The starting design was a minibinder that laid two helices against a mostly helical face of an ESX-1 secretion-associated protein from Saccharomonospora. All structures and outcomes here were computed predictions, not laboratory measurements.

Target sequence: MTGFFTSNDDLGDIASSVDDIESDVRSVRETWNSGTGDGAAAFATVECGAAFSDVRSGVAALLHDRAVKYAGVAESIREGRSAYERVEDAVSEAIDRVVPDQITDLFGGN

Starting design: SLKELMPKIQRVIFLAFARIKSGIKASKARIKQLELLADVVSKLIEQEEMKGSEEAKKNVVELKKIYSDLKEVIKSFEKLNS

The two are predicted to dock like this:
């Protein structure tokens, strides 16, 4: 066994932790959308309203894209867990220690 | 993308400072929206800090300045409104 990612329970815990991050991001996006609904129209000038509208759209899109990526990461971990369980059942006396990719590398870019 | 978003937020901050310098008050709704934006920026800092790349480290520096400027804008509008 080669660390946190080689046991079935560790993979489940990591996937759940990623689910929690996704849920937090979606909650932030919901709060943002709700609190800024008509906000651009409430600004005193067209220029200020347009600038804020750009931010509103950009924030919503970024948070959505990140939530989708976190959901994909969690699903990939679960699929690896299922594959690990099948190998464990087939070769119980020859357990290997394979650890999935670093989660931080999967979150990069967006 | 985050690289595209940061300049848009900086423009909002620039226009807000211009209004503050002109003595123009902000509604409570506008102040709340700026607070929500600061909260989002804080979450983005946390997410970027979890990354290990040099690009993410540069983003954290820029986002922290944006956060500081947003807090200053909010404080300044609250002072004008008081």
């Amino acid at each position: 066994m080669t660390g946190f990612f080689t046991s079935n329970d560790d993979l489940g815990d990591i996937a759940s932790s990623v689910d929690d991050i996704e849920s937090d991001v979606r909650s932030v996006r919901e709060t943002w959308n709700s609190g800024t609904g008509d906000g651009a129209a409430a600004f005193a000038t067209v220029e200020c309203g347009a600038a804020f509208s750009d931010v509103r759209s950009g924030v919503a899109a970024l948070l959505h894209d990140r939530a989708v990526k976190y959901a994909g990461v969690a699903e990939s971990i679960r699929e690896g867990r299922s594959a690990y369980e099948r190998v464990e059942d087939a070769v119980s006396e020859a357990i290997d220690r394979v650890v999935p990719d670093q989660i931080t590398d999967l979150f990069g870019g967006n | 993308s985050l690289k595209e978003l940061m300049p848009k937020i900086q423009r909002v901050i620039f226009l807000a400072f211009a209004r503050i310098k002109s003595g123009i008050k902000a509604s409570k709704a506008r102040i709340k929206q700026l607070e929500l934006l600061a909260d989002v920026v804080s979450k983005l800092i946390e997410q970027e800090e979890m990354k290990g790349s040099e690009e993410a480290k540069k983003n954290v520096v820029e986002l922290k300045k944006i956060y500081s400027d947003l807090k200053e804008v909010i404080k300044s509008f609250e002072k004008l409104n008081s």

The binder's first helix ran along target residues from E47 to L62. Its second crossed target F43, W32 and V59 and formed salt bridges with target D24 and R66. Each mutant was compared with the reference, the best design up to that point.

The first mutant was L44→D/K51→T. Binder L44 had packed on target L62, and K51 had sat near the like-charged target R66. It underperformed badly in silico. D44 formed a salt bridge with target R66, but the L62 contact and binder K43's bridge to target D24 disappeared. The new charge pair probably could not repay the lost packing.

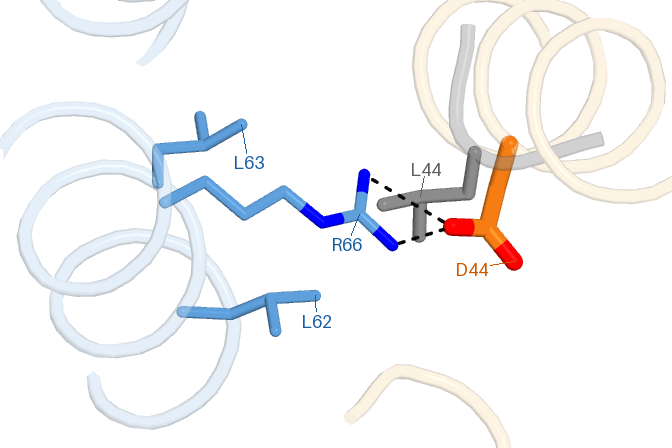
L44→D beside target L62, L63 and R66, with the old side chain gray, the new one orange and target residues blue. Dashes in these pictures mark polar contacts in a single prediction; the text follows the consensus of the predictions, so the two can differ.

L2→Y/L5→Q replaced binder leucines that touched target L62 and target G58 and V59, respectively. The pair was expected to reduce affinity sharply. No reliable binding position emerged, leaving tyrosine's bulk and glutamine's polarity as possible causes.

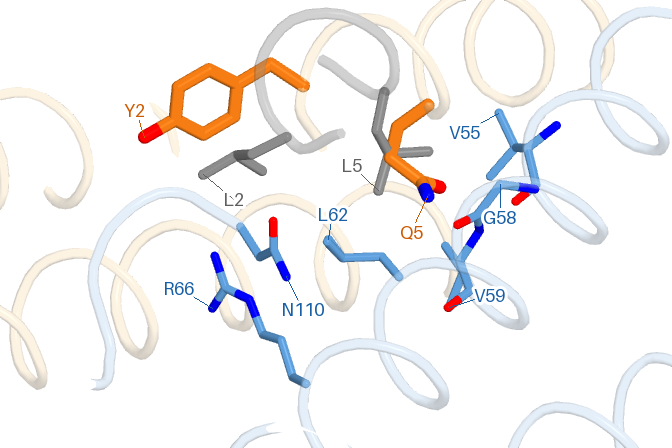
L2→Y/L5→Q, laid onto the reference pose, near target G58, V59 and L62.

In R19→N/K43→F, binder R19 had only grazed target A44, T45 and C48, while K43 had paired with target D24 and touched V28. This mutant outperformed the reference in silico and replaced it. N19 remained peripheral, but F43 packed against target D24, V25, V28 and L63. The ring plausibly suited this largely nonpolar patch better than lysine, although neither edit was tested alone.

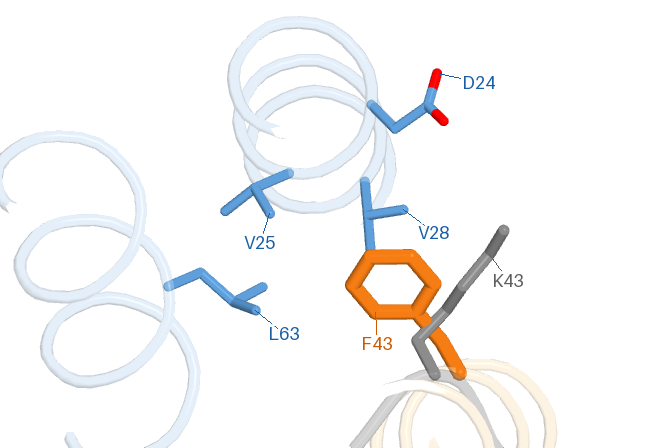
K43→F among target D24, V25, V28 and L63.

L5→E/L44→V altered the binder leucines resting on target G58, V59 and L62. A large loss of affinity was predicted, and the binder could not be placed with confidence. Glutamate may have brought charge onto a nonpolar surface, and valine may have been too short.

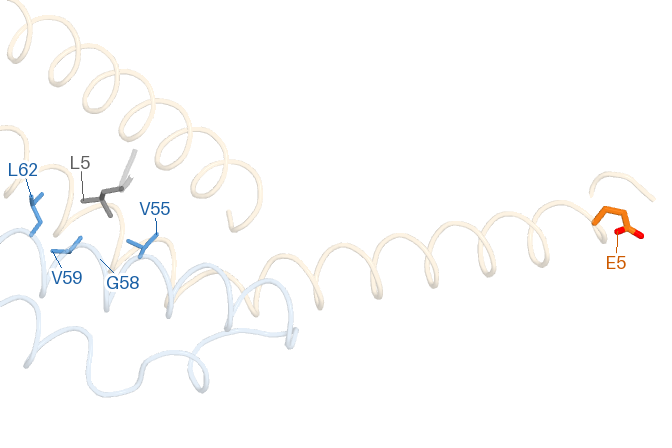
L5→E, laid onto the reference pose, near target V55, G58, V59 and L62.

Next came I9→L/L36→Q, where binder I9 had touched target V55 and L36 had lain on target T31, W32 and G35. The mutant underperformed in silico. L9 kept its contact, and Q36 stayed on target W32 and G35 while hydrogen-bonding to the T31 backbone. A polar amide was probably a poorer cover for tryptophan, though L9 may have contributed.

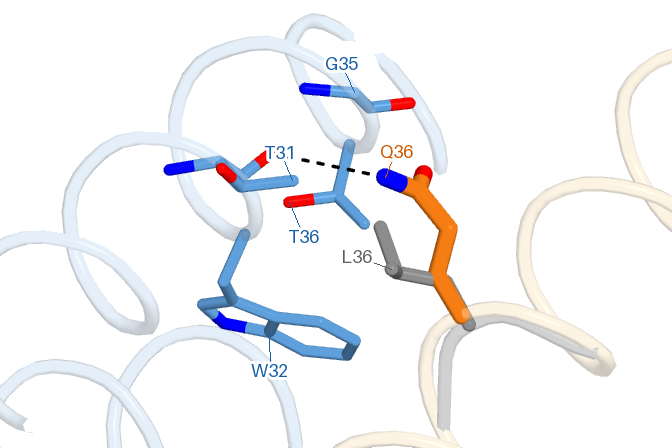
L36→Q with target T31, W32, G35 and T36.

V12→I/S27→M changed a binder valine seated on target A51, F52 and V55, and a loop serine bonded to the target A42 backbone. Predicted affinity fell steeply, and the binding position became uncertain. Crowding at position 12 or loss of the serine's hydrogen bond could have been responsible.

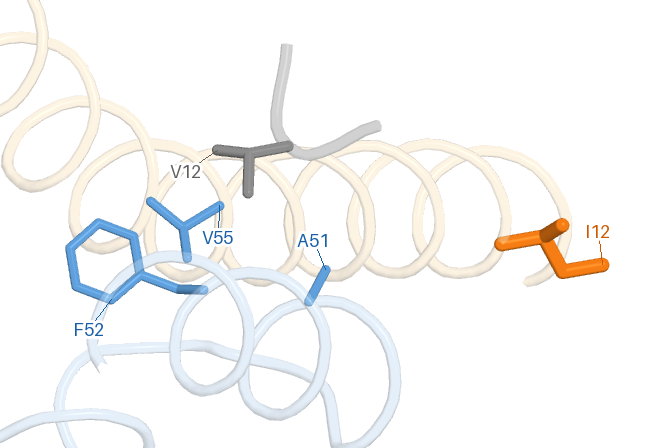
V12→I, laid onto the reference pose, near target A51, F52 and V55.

L5→E/V12→I combined edits at the binder's contacts with target G58 and V59 and with target A51, F52 and V55. In silico, it fell far short of the reference. I12 kept all three partners, but E5 lost target V59, and binder R11 lost its salt bridge to target E47. Burying charge was a likely cost, although both edits had also appeared in other poor mutants.

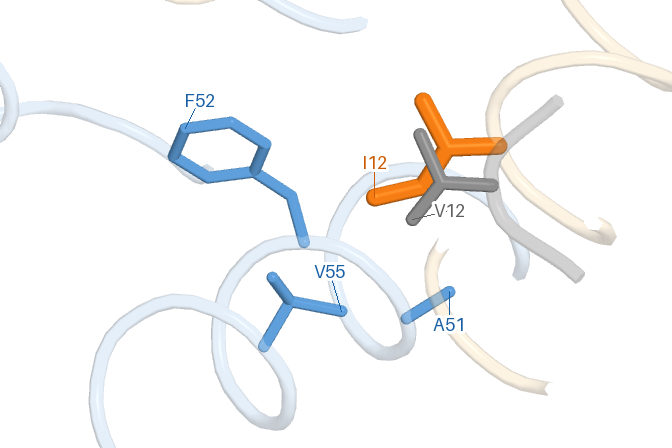
V12→I against target A51, F52 and V55.

In N19→D/I24→V, the old binder residues had merely brushed target C48 and A44, respectively. Expected affinity was essentially unchanged, and the reference stayed. The replacements made equally faint contacts, suggesting that little depended on either position in this design.

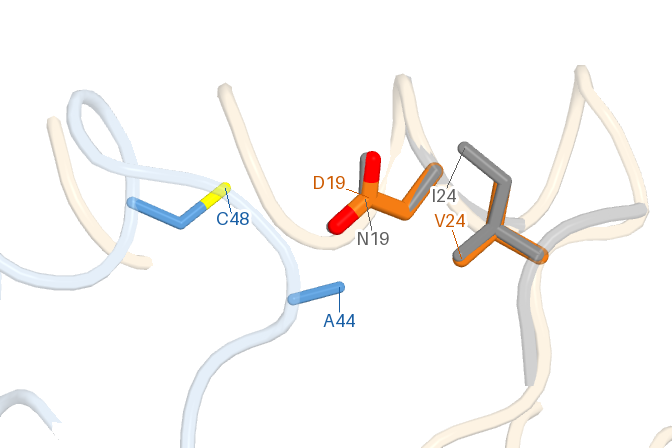
N19→D/I24→V near target A44 and C48.

L15→S/L36→K removed binder leucines from target E47 and C48 and from target T31, W32 and G35. This mutant was expected to reduce affinity greatly. S15 scarcely reached target C48, neighboring binder R11 lost its target contacts, and K36 lay on target W32 and G35. Lost packing and a charge beside the tryptophan probably both mattered.

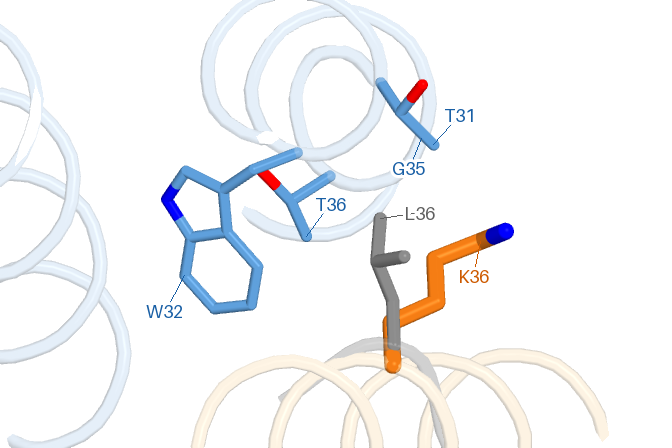
L36→K with target T31, W32, G35 and T36.

A29→L/L44→D enlarged a binder alanine that skimmed target D38 and A42, and replaced the leucine on target L62. It underperformed the reference in silico. L29 packed on target A42, while D44 again traded L62 for a salt bridge with target R66. Binder Q47 lost its hydrogen bond to that arginine. Giving up nonpolar contact again seemed the likely cost.

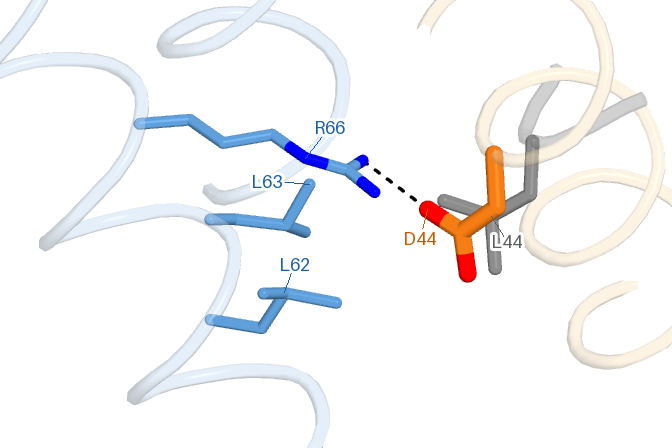
L44→D beside target L62, L63 and R66.

In R30→E/L34→Y, binder R30 had rested on target F43, whereas L34 had no stable partner. The pair was expected to enhance affinity and became the reference. E30 kept the contact and hydrogen-bonded to the target A44 backbone, Y34 also packed on target F43, and binder N19 and I24 engaged target T45. A fuller grip on this loop apparently outweighed losses elsewhere, including binder R11's salt bridge, but the edits' shares were unresolved.

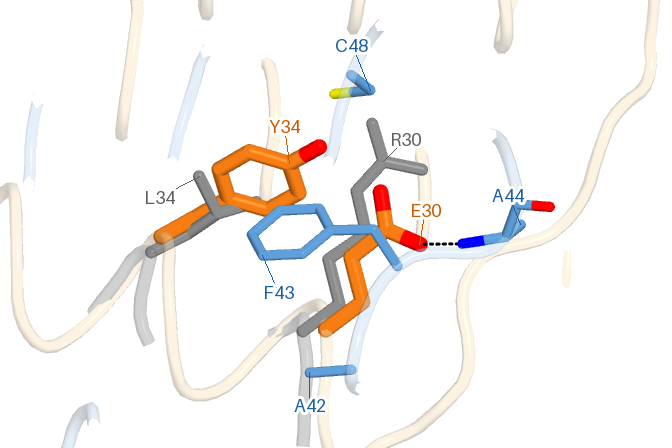
R30→E/L34→Y near target A42, F43, A44 and C48.

I9→V/E48→A shortened the binder residues that touched target V55 and paired with target R66. The mutant matched the reference in silico and was not kept. V9 still reached target V55, while A48 made no lasting contact. Binder K51 no longer sat near target R66, so reduced repulsion may have offset the missing bridge.

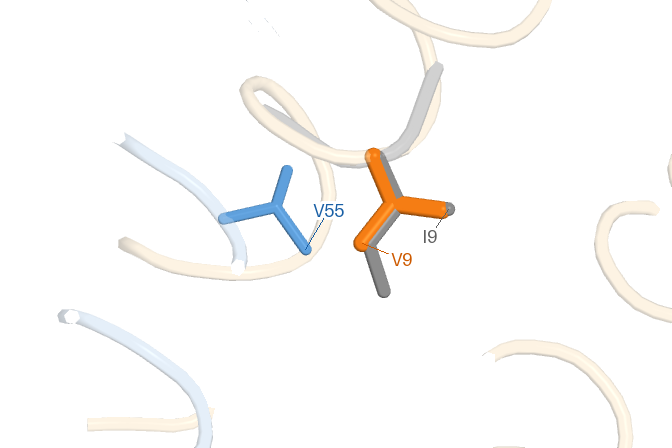
I9→V against target V55.

Q33→N/Y34→F changed two binder residues on target F43, of which Q33 also touched target A42 and F52. Predicted affinity held about level, so the reference remained. N33 kept target F43 and F52, and F34 kept target F43, suggesting that the tyrosine hydroxyl was dispensable.

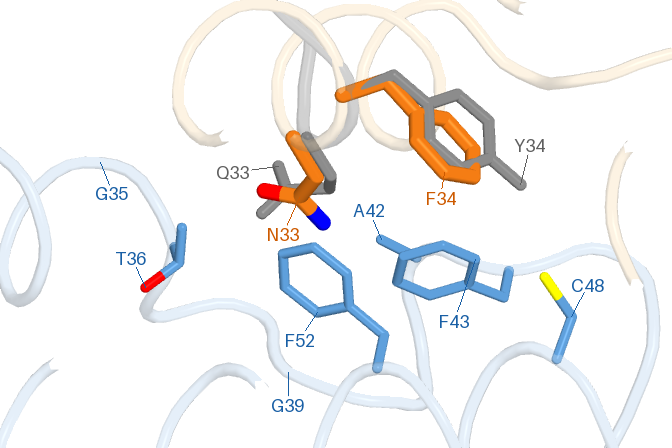
Q33→N/Y34→F near target A42, F43 and F52.

In E30→L/F43→L, binder E30 had engaged target F43 and the A44 backbone, and binder F43 had covered target D24, V25, V28 and L63. The result underperformed in silico. L30 retained packing but no hydrogen bond, L43 reached only target V25 and V28, and the binder's contacts with target T45 vanished. Both the looser grip on the loop and the smaller footprint probably contributed.

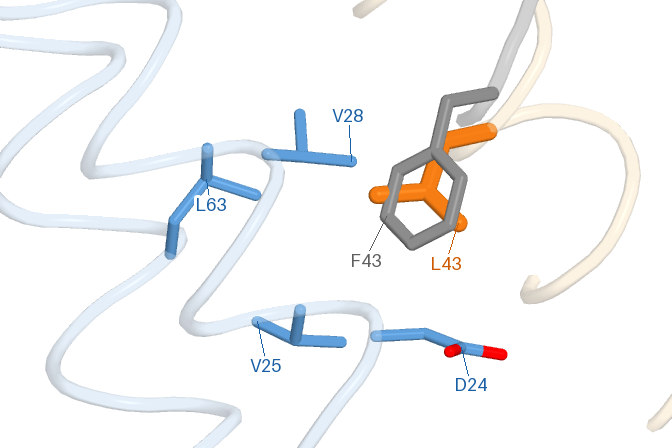
F43→L among target D24, V25, V28 and L63.

Q33→N/S76→E shortened the binder glutamine on target A42, F43 and F52 and changed a third-helix serine with no regular target contact. No appreciable shift in affinity was expected, and the reference stood. N33 again held target F43 and F52, apparently enough at this position, and E76 found no steady partner.

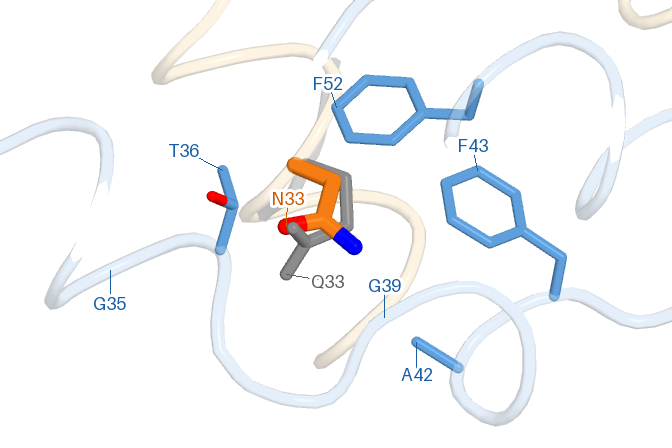
Q33→N near target A42, F43 and F52.

K8→S/L44→R replaced a binder lysine salt-bridged to target D54 and the leucine on target L62. It was expected to reduce affinity. S8 only grazed target V55, while R44 lay against the like-charged target R66, whose bridge to binder E48 broke. Repulsion may have added to the lost bridge at position 8 and the lost L62 packing common to the poses with charged residues at 44.

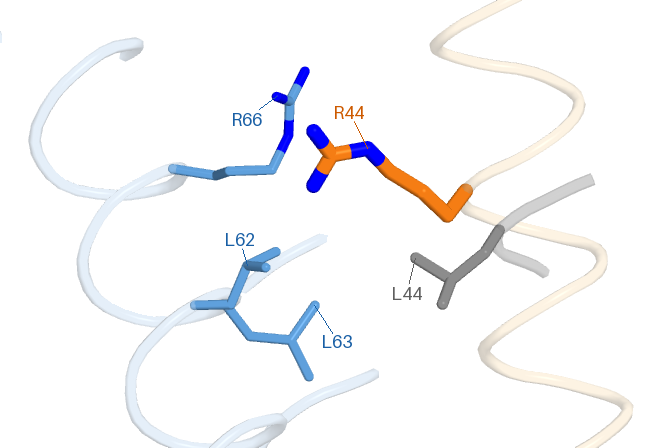
L44→R beside target L62, L63 and R66.

The best design overall carried R19→N/R30→E/L34→Y/K43→F. It far outperformed the starting design in silico, and its interface was predicted with confidence.

Final design: SLKELMPKIQRVIFLAFANIKSGIKASKAEIKQYELLADVVSFLIEQEEMKGSEEAKKNVVELKKIYSDLKEVIKSFEKLNS

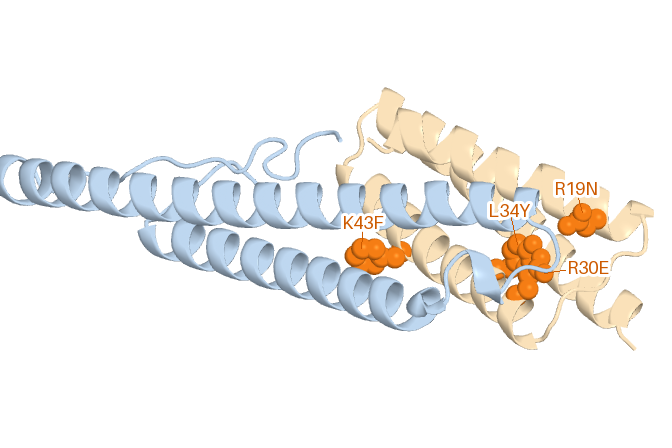
The final complex, with the target pale blue, the binder pale orange and side chains that differ from the start as orange spheres.

For this target, the predictions favored a nonpolar core: binder L5, V12 and L15 along the target helix from C48 to V59, binder L36, L37 and V40 over target W32, and binder L44 on target L62. Positions 37 and 40 were never varied, and all edits came in pairs, so individual preferences remained inferences. The better designs placed an aromatic ring at binder 43 against target V25, V28 and L63, another at 34 on target F43, and a glutamate at 30 bonded to the target A44 backbone. Valine at binder 9, asparagine at 33, phenylalanine at 34 and alanine at 48 appeared tolerated. The predictions disfavored polar or charged replacements at binder 5, 15, 36 and 44, even when these added a hydrogen bond or salt bridge, as well as mutants that enlarged V12 or shortened L44.